Side-chain swaps in a minibinder against ZnuC

Target, the zinc import ATP-binding protein ZnuC: MLTVKNLNKKFDKKIIYENLNLELKKGEIFALIGPNGIGKTTLIRMILGLDDDFTGEIENNQHKIGYSPETPDFPEILTGKEFLDLIKYHHGSDDNIDELMKKVGLNPANNTKILNYSKGMLQRLAVAQSLIGNPDIILLDEPSSGLDFFGQMAMQDLINDLKSSDKAILLNSHLLYDVEKIADRGLIIMGANNFKKFSRDDFKEKPLSQIFLDFAKEIGYEPH

Starting binder, 64 residues: MTPERRRLMYAYADILVALMMAKAATKEALRKSSDGEERKGLEELLRALLEAFRENFKGFKAAA

The predicted pose of the binder on its target:
Amino acid sequence: MLTVKNLNKKFDKKIIYENLNLELKKGEIFALIGPNGIGKTTLIRMILGLDDDFTGEIENNQHKIGYSPETPDFPEILTGKEFLDLIKYHHGSDDNIDELMKKVGLNPANNTKILNYSKGMLQRLAVAQSLIGNPDIILLDEPSSGLDFFGQMAMQDLINDLKSSDKAILLNSHLLYDVEKIADRGLIIMGANNFKKFSRDDFKEKPLSQIFLDFAKEIGYEPH
Amino acid sequence: MTPERRRLMYAYADILVALMMAKAATKEALRKSSDGEERKGLEELLRALLEAFRENFKGFKAAA
Repeated sequence: MLTVKNLNKKFDKKIIYENLNLELKKGEIFALIGPNGIGKTTLIRMILGLDDDFTGEIENNQHKIGYSPETPDFPEILTGKEFLDLIKYHHGSDDNIDELMKKVGLNPANNTKILNYSKGMLQRLAVAQSLIGNPDIILLDEPSSGLDFFGQMAMQDLINDLKSSDKAILLNSHLLYDVEKIADRGLIIMGANNFKKFSRDDFKEKPLSQIFLDFAKEIGYEPH
Repeated sequence: MTPERRRLMYAYADILVALMMAKAATKEALRKSSDGEERKGLEELLRALLEAFRENFKGFKAAA
């Protein structure tokens, strides 16, 4: 679905990635985890073509990509339905907006303006808009950040439903419990060339939190 | 819906998305800026983009 090969990225003089490799597979949730500011969103921007200042290869084989940003910027004077209708017409898609809203747990009859949406409603709307046009690849940037326990569980269920539709899912998260519940494979990023692959089978021996801490100790990572 | 109204809705949708993208870029520039005159110009641009969005959204709704 999507491959990243020997990706090198620097920002001014700071090296962000050195020889990064990963692959997204159909029907699979691949998680990126690591400290805030380590470069997870920068990778998403490179995948989307919003940042082309890197070396190496990113190949998506002409697959359509949907993106749910961590901090979505919606037109606040619209309702969620009005916004999704706008995006539908822009894409020229035949999506049923009422059904899409229900799928993400939003009420299509709710006339509340986006200005008054809760954090959870904003994140659900971001996921909904990322699905318009029926993309094959879905990039989810911190979709559960700032949600309470029940909101995180509801988001886990939604992401698993997307996986059941044979989509390739990239999940950026720092919520290790959340990732452990839903990720099939992933990559721990602790520095420009400090990467640790994991898979769901590894959780049979120890939890993801311990895999993360063990790796941090191995490389001498000092949190501040 | 008539073919003419459908074409008009697509045109407004494209315009509205372009305005949303311009608004997002302006907000990002404001977040990075520390120069008072630059910030003032960016704030004026943001206001104009929001006004243009409101006017074009009226057209989008009328075409629907």

The target site spans Asp73 to Asp94. A loop presents nonpolar Pro75, Ile77 and Leu78 beside acidic Asp73 and Glu76, and a helical stretch adds Glu82, Phe83, Leu86, Tyr89 and His90. The binder meets this surface with two helices. All structures and binding outcomes here are computed, with no laboratory measurement behind them. Each round applies swaps to the parent, the best design so far, and is judged against it.

Problem 1. Binder Phe53, on helix 2, rests against target Pro75, Ile77 and Leu78. Is the F53D variant a weaker or stronger partner for the target?

Solution. Weaker, the prediction suggests, so the parent stays. No reliable bound arrangement emerges. Aspartate probably leaves this nonpolar patch uncovered and brings a charge that is costly to bury.

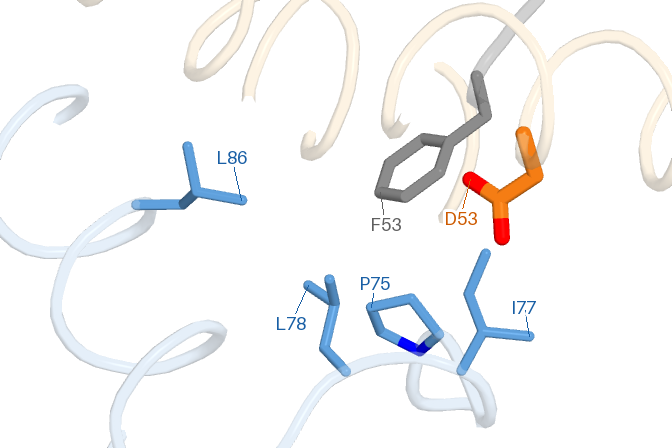
F53D beside target Pro75, Ile77, Leu78 and Leu86, with the old side chain gray, the new one orange and target residues blue. Here and below, any dashes link polar atoms that lie close in one sampled model; some don't hold up in repeat predictions, and the text doesn't count them.

Problem 2. Binder Leu16 on helix 1 touches target Leu86. On helix 2, Arg54 touches target Ile77, and Phe60 meets Leu86 and Tyr89. What is the predicted outcome of L16E+R54K+F60I on complex formation?

Solution. Complex formation is predicted to be strongly disfavoured, and the swaps are dropped. The binder cannot be placed with confidence. Adding charge and removing a ring near target Leu86 may spoil the packing, though no swap is tested alone.

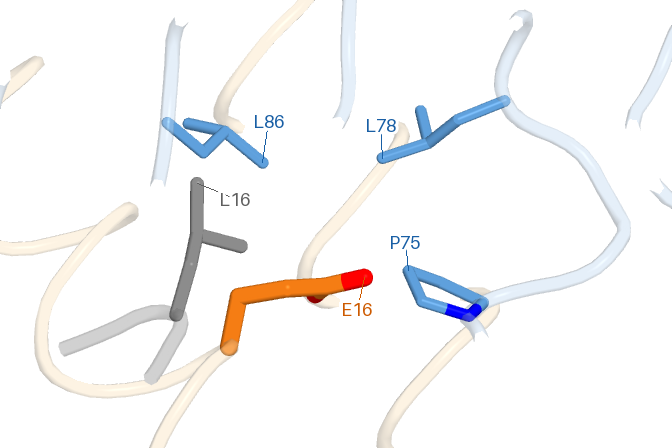
L16E with target Pro75, Leu78 and Leu86.

Problem 3. On binder helix 1, Tyr10 touches target Tyr89, Val17 touches His90, and Ala13 touches both. Can I order Y10D+A13G+V17I without worrying about losing binding?

Solution. No, binding is predicted to drop, and the parent stands. There is no trustworthy complex to inspect. Glycine may loosen the helix, and both it and aspartate offer target Tyr89 less surface.

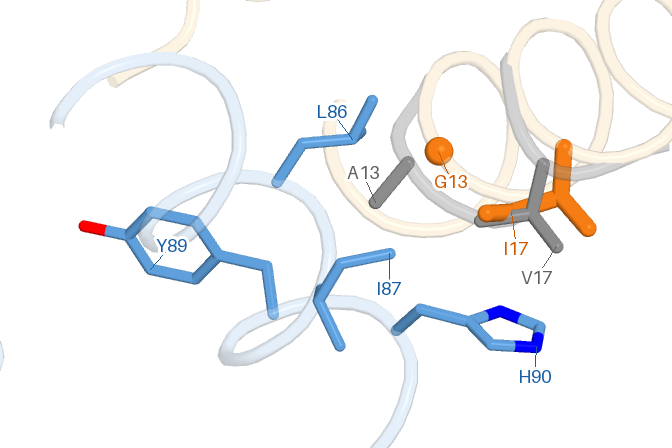
A13G+V17I with target Leu86, Ile87, Tyr89 and His90.

Problem 4. Binder Ala13 sits against target Tyr89 and His90, Lys27 on helix 1 forms a salt bridge with target Asp73, and Arg54 touches Ile77. Is A13P+K27F+R54L a weaker or stronger partner?

Solution. Much weaker, by prediction, so it is discarded. Its placement is uncertain. Proline lacks the backbone hydrogen that a helix uses and may distort helix 1, while phenylalanine cannot keep the salt bridge.

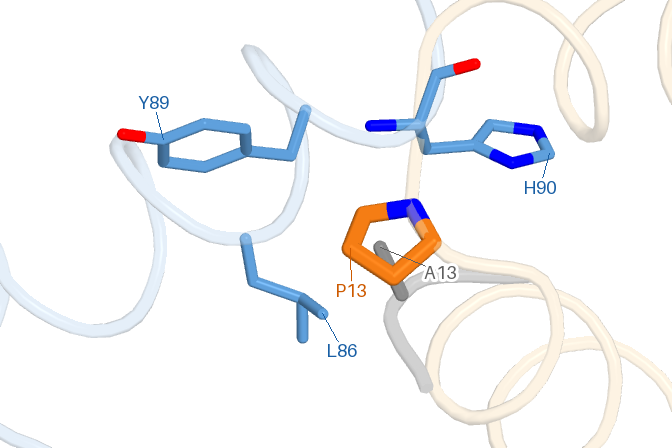
A13P laid onto the parent's pose, with target Leu86, Tyr89 and His90.

Problem 5. Binder Met1, in a loop, has no lasting target contact, while Met9 and Leu16 on helix 1 touch target Tyr89 and Leu86 respectively. How does M1E+M9A+L16R affect complex formation?

Solution. It is predicted to be strongly disfavoured, and the parent remains. No convincing complex forms in the model. A charge at position 16 again faces nonpolar target Leu86, a plausible cause, although shortening Met9 may also matter.

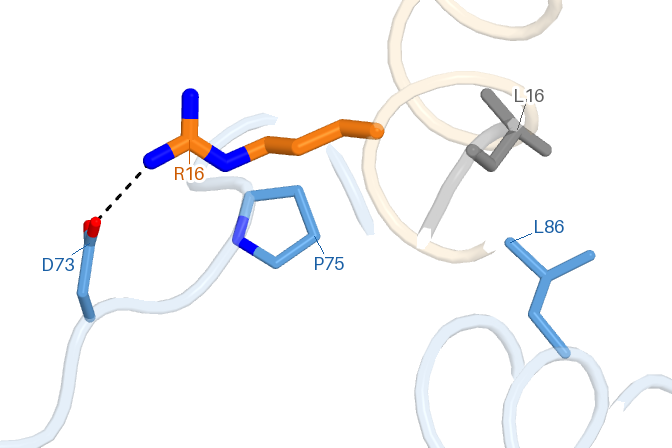
L16R with target Asp73, Pro75 and Leu86.

Problem 6. Binder Lys23, on helix 1, pairs with target Asp73, Phe53 covers Pro75, Ile77 and Leu78, and Arg54 touches Ile77. Can I order K23I+F53L+R54V without losing binding?

Solution. No, binding is expected to fall, so nothing is kept. The new contacts are uncertain. All three replacements are nonpolar, but leucine and valine may cover the target loop less fully, and isoleucine forfeits a charge pair.

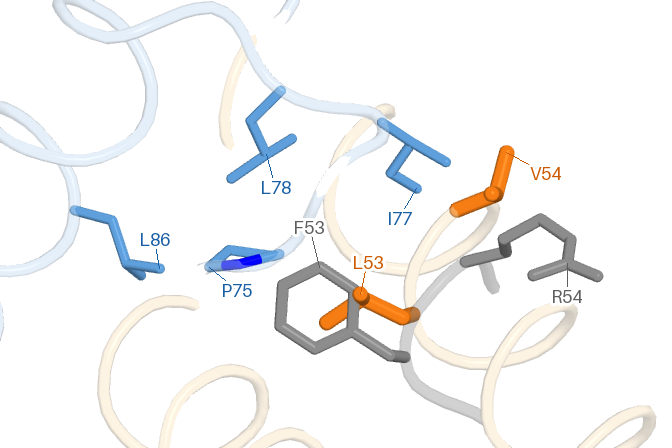
F53L+R54V with target Pro75, Ile77, Leu78 and Leu86.

Problem 7. Binder Tyr10 lies against target Tyr89. Is the Y10M variant a weaker or stronger partner?

Solution. Much stronger, the prediction indicates, and it becomes the parent. Met10 still touches target Tyr89. Binder Met1 now reaches Tyr89 too and Ala13 gains target Leu86, while Lys23 loses its salt bridge to Asp73. A slimmer, flexible side chain may let helix 1 settle more comfortably than the ring allows.

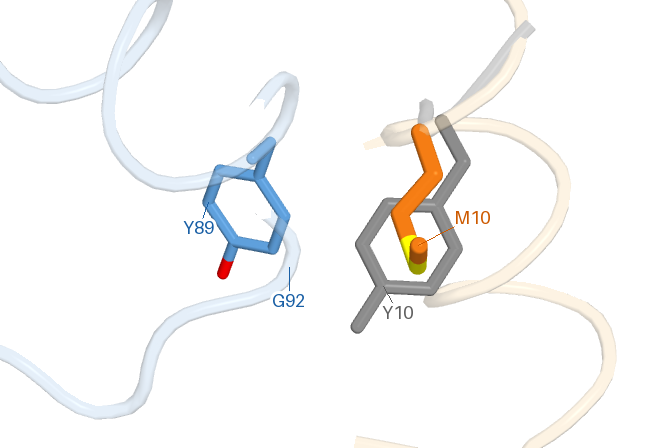
Y10M with target Tyr89 and Gly92.

Problem 8. Binder Lys27 forms a salt bridge with target Asp73. What does K27R do to complex formation?

Solution. It is predicted to leave complex formation about the same, and the parent keeps Lys27. Arginine makes the same bridge, suggesting that either positive side chain serves.

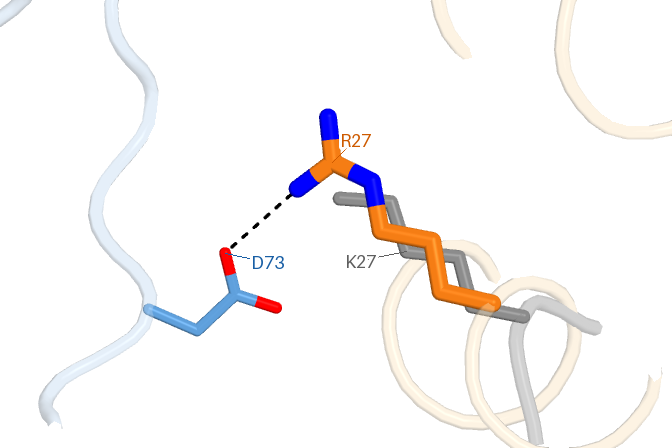
K27R with target Asp73.

Problem 9. Binder Met1 and Met9 touch target Tyr89, and Val17 touches target His90. Can I order M1K+M9F+V17M without worrying about binding?

Solution. No, predicted binding drops sharply, and the parent stays. The variant finds no dependable position on the target. Larger side chains at 9 and 17 may crowd the target helix, but their effects cannot be separated from the new charge at 1.

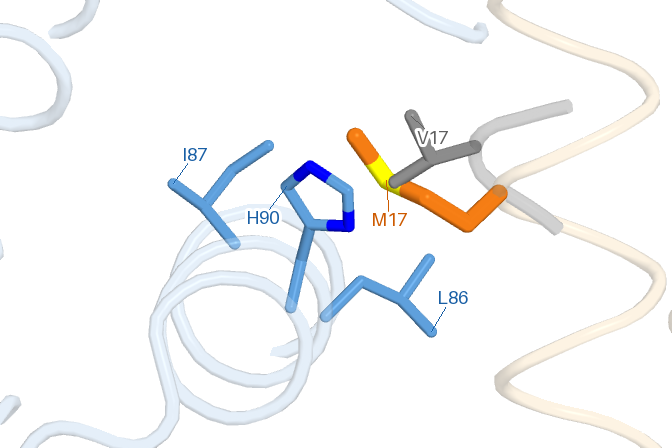
V17M with target Leu86, Ile87 and His90.

Problem 10. Binder Lys61, late in helix 2, makes a salt bridge with target Glu82. Is K61D a weaker or stronger partner?

Solution. Far weaker, as modelled, so Lys61 stays. Asp61 makes no persistent target contact. Beyond removing an attraction, the swap puts a negative charge near Glu82, which probably repels it.

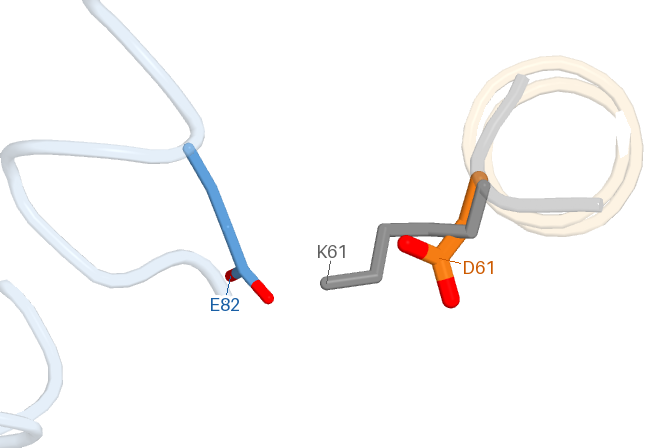
K61D with target Glu82.

Problem 11. Binder Phe53 covers target Pro75, Ile77 and Leu78. What is the predicted outcome of F53W on complex formation?

Solution. Complex formation is predicted to be strongly disfavoured, and Phe53 stays. Tryptophan touches the same three residues, but binder Ala13 loses target Leu86 and Lys61 loses its bridge to Glu82. The larger ring may shift the binder out of its fit.

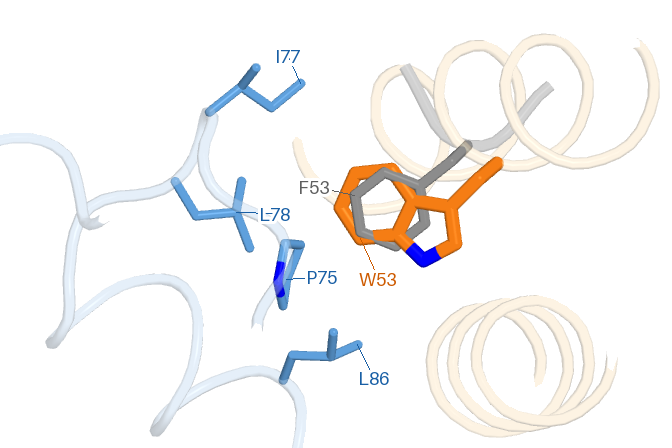
F53W with target Pro75, Ile77, Leu78 and Leu86.

Problem 12. Binder Val17 rests on target His90. Can I order V17Q without losing binding?

Solution. No, binding is computed to drop, so Val17 remains. Glutamine still touches His90, and binder Met20 gains target Leu86, so the contacts do not explain the loss. Partly burying a polar amide is one possible cost.

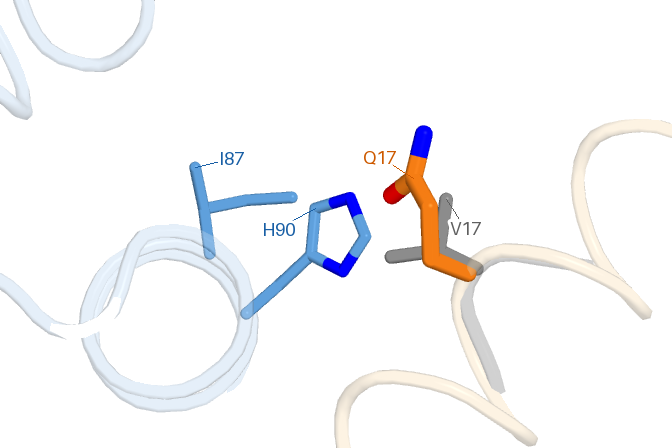
V17Q with target Ile87 and His90.

Problem 13. Binder Ala24, on helix 1, only grazes target Asp73. On helix 2, Leu45 has no lasting target contact, and Phe57 touches target Leu78 and Glu82. Is A24T+L45R+F57Y a weaker or stronger partner?

Solution. Stronger, by prediction, and all three swaps enter the parent. Thr24 hydrogen-bonds to target Asp73, Arg45 has no steady partner, and Tyr57 keeps only Leu78. Binder Lys23 regains its bridge to Asp73 and bonds to the target Phe74 backbone, while Lys27 now presses against Asp73. Binder Ala13 loses Leu86, and Lys61 loses its bridge to Glu82. The richer polar network around Asp73 may outweigh those losses, though no single swap can take the credit.

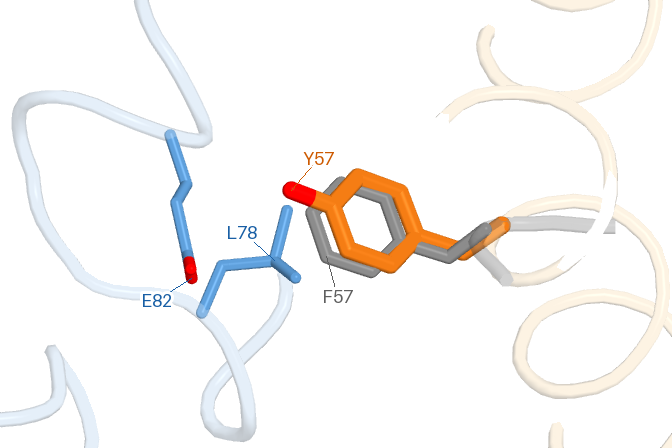
F57Y with target Leu78 and Glu82.

Problem 14. Binder Lys23 engages target Asp73 and the Phe74 backbone, Thr24 hydrogen-bonds to Asp73, and Tyr57 touches Leu78. How does K23F+T24N+Y57K affect complex formation?

Solution. It is predicted to be heavily disfavoured, and the parent stands. No bound geometry is reliable. Phenylalanine cannot make lysine's polar bonds, asparagine differs in reach from threonine, and lysine probably suits target Leu78 less than a ring does.

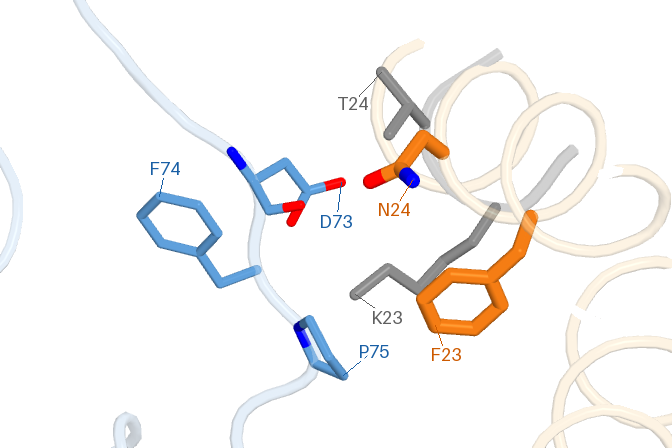
K23F+T24N laid onto the parent's pose, with target Asp73, Phe74 and Pro75.

Problem 15. Binder Tyr57 leans on target Leu78. Can I order Y57Q without worrying about losing binding?

Solution. No, binding is expected to fall steeply, so Tyr57 stays. The model cannot settle on a complex. Since phenylalanine and tyrosine both serve here, the ring's broad nonpolar face is probably what Leu78 needs.

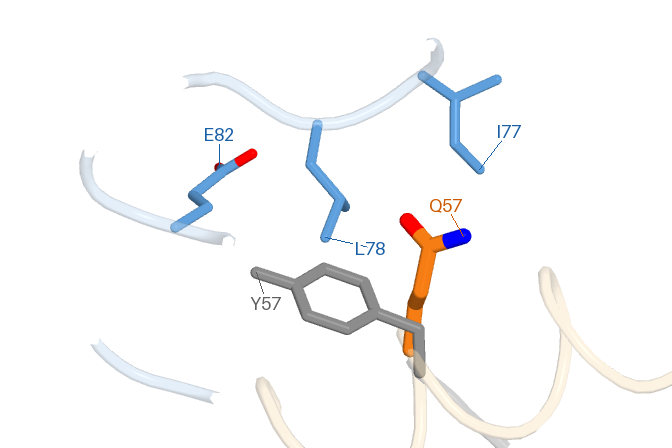
Y57Q laid onto the parent's pose, with target Ile77, Leu78 and Glu82.

Problem 16. Binder Met10 touches target Tyr89 and Gly92, Lys23 engages Asp73 and the Phe74 backbone, and Arg54 touches Ile77. Is M10E+K23R+R54K a weaker or stronger partner?

Solution. Stronger, the prediction suggests, and it becomes the parent. Glu10 keeps target Tyr89 but not Gly92, and Lys54 keeps Ile77. Arg23 retains both of lysine's interactions and adds a salt bridge to target Glu76. Its broad charged head, reaching both acids, is a plausible source of the gain, but the swaps are not separated.

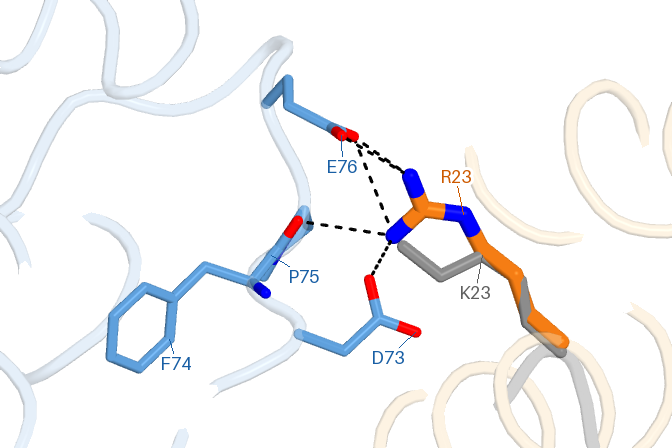
K23R with target Asp73, Phe74, Pro75 and Glu76.

Problem 17. On binder helix 1, Val17 touches target His90, and Met20 touches Pro75 and Phe83. Leu50, on helix 2, just brushes target Ile77. What does V17T+M20H+L50I do to complex formation?

Solution. Complex formation is predicted to be strongly disfavoured, and the parent stays. Thr17 keeps His90, while Ile50 has no steady partner. His20 bonds to the target Asp73 backbone and touches Asp73, Phe74 and Pro75, but leaves Phe83. The new bond probably cannot repay the loss of nonpolar packing at 17 and 20.

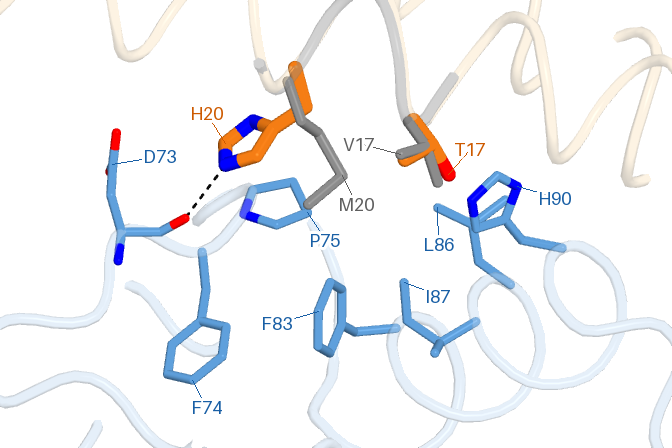
V17T+M20H with target Asp73, Phe74, Pro75, Phe83 and His90.

The best design overall comes from round 16 and is predicted to bind far better than the start. It differs by Y10E+K23R+A24T+L45R+R54K+F57Y.

Final binder: MTPERRRLMEAYADILVALMMARTATKEALRKSSDGEERKGLEERLRALLEAFKENYKGFKAAA

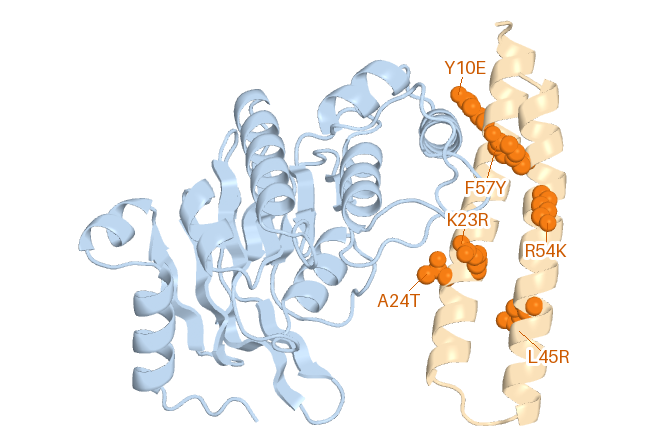
The final complex, with the target pale blue, the binder pale orange and side chains that differ from the start as orange spheres.

The predictions favour a closely fitted nonpolar centre. Binder Phe53 covers target Pro75, Ile77 and Leu78, where both aspartate and bulkier tryptophan fare worse, and position 57 suits an aromatic ring. Binder Leu16, Met20 and Phe60 cover target Pro75, Phe83 and Leu86 between them, although they are changed only in combinations.

Around target Tyr89 and His90, the favoured designs keep binder Met9 and compact Ala13 and Val17. Position 10 is more permissive, with methionine favoured over tyrosine and glutamate accepted alongside other swaps. Binder Asp14 bonds to target His90, and Arg6 engages Tyr89, Ser93 and Asp94, but neither is varied.

At target Asp73 and Glu76, the predictions favour positive charges and hydrogen-bond donors: arginine at binder 23, threonine at 24, and lysine or arginine at 27. They argue against an acid at 61, glutamine at 17 or 57 and, less directly, charges at 16 and proline or glycine at 13.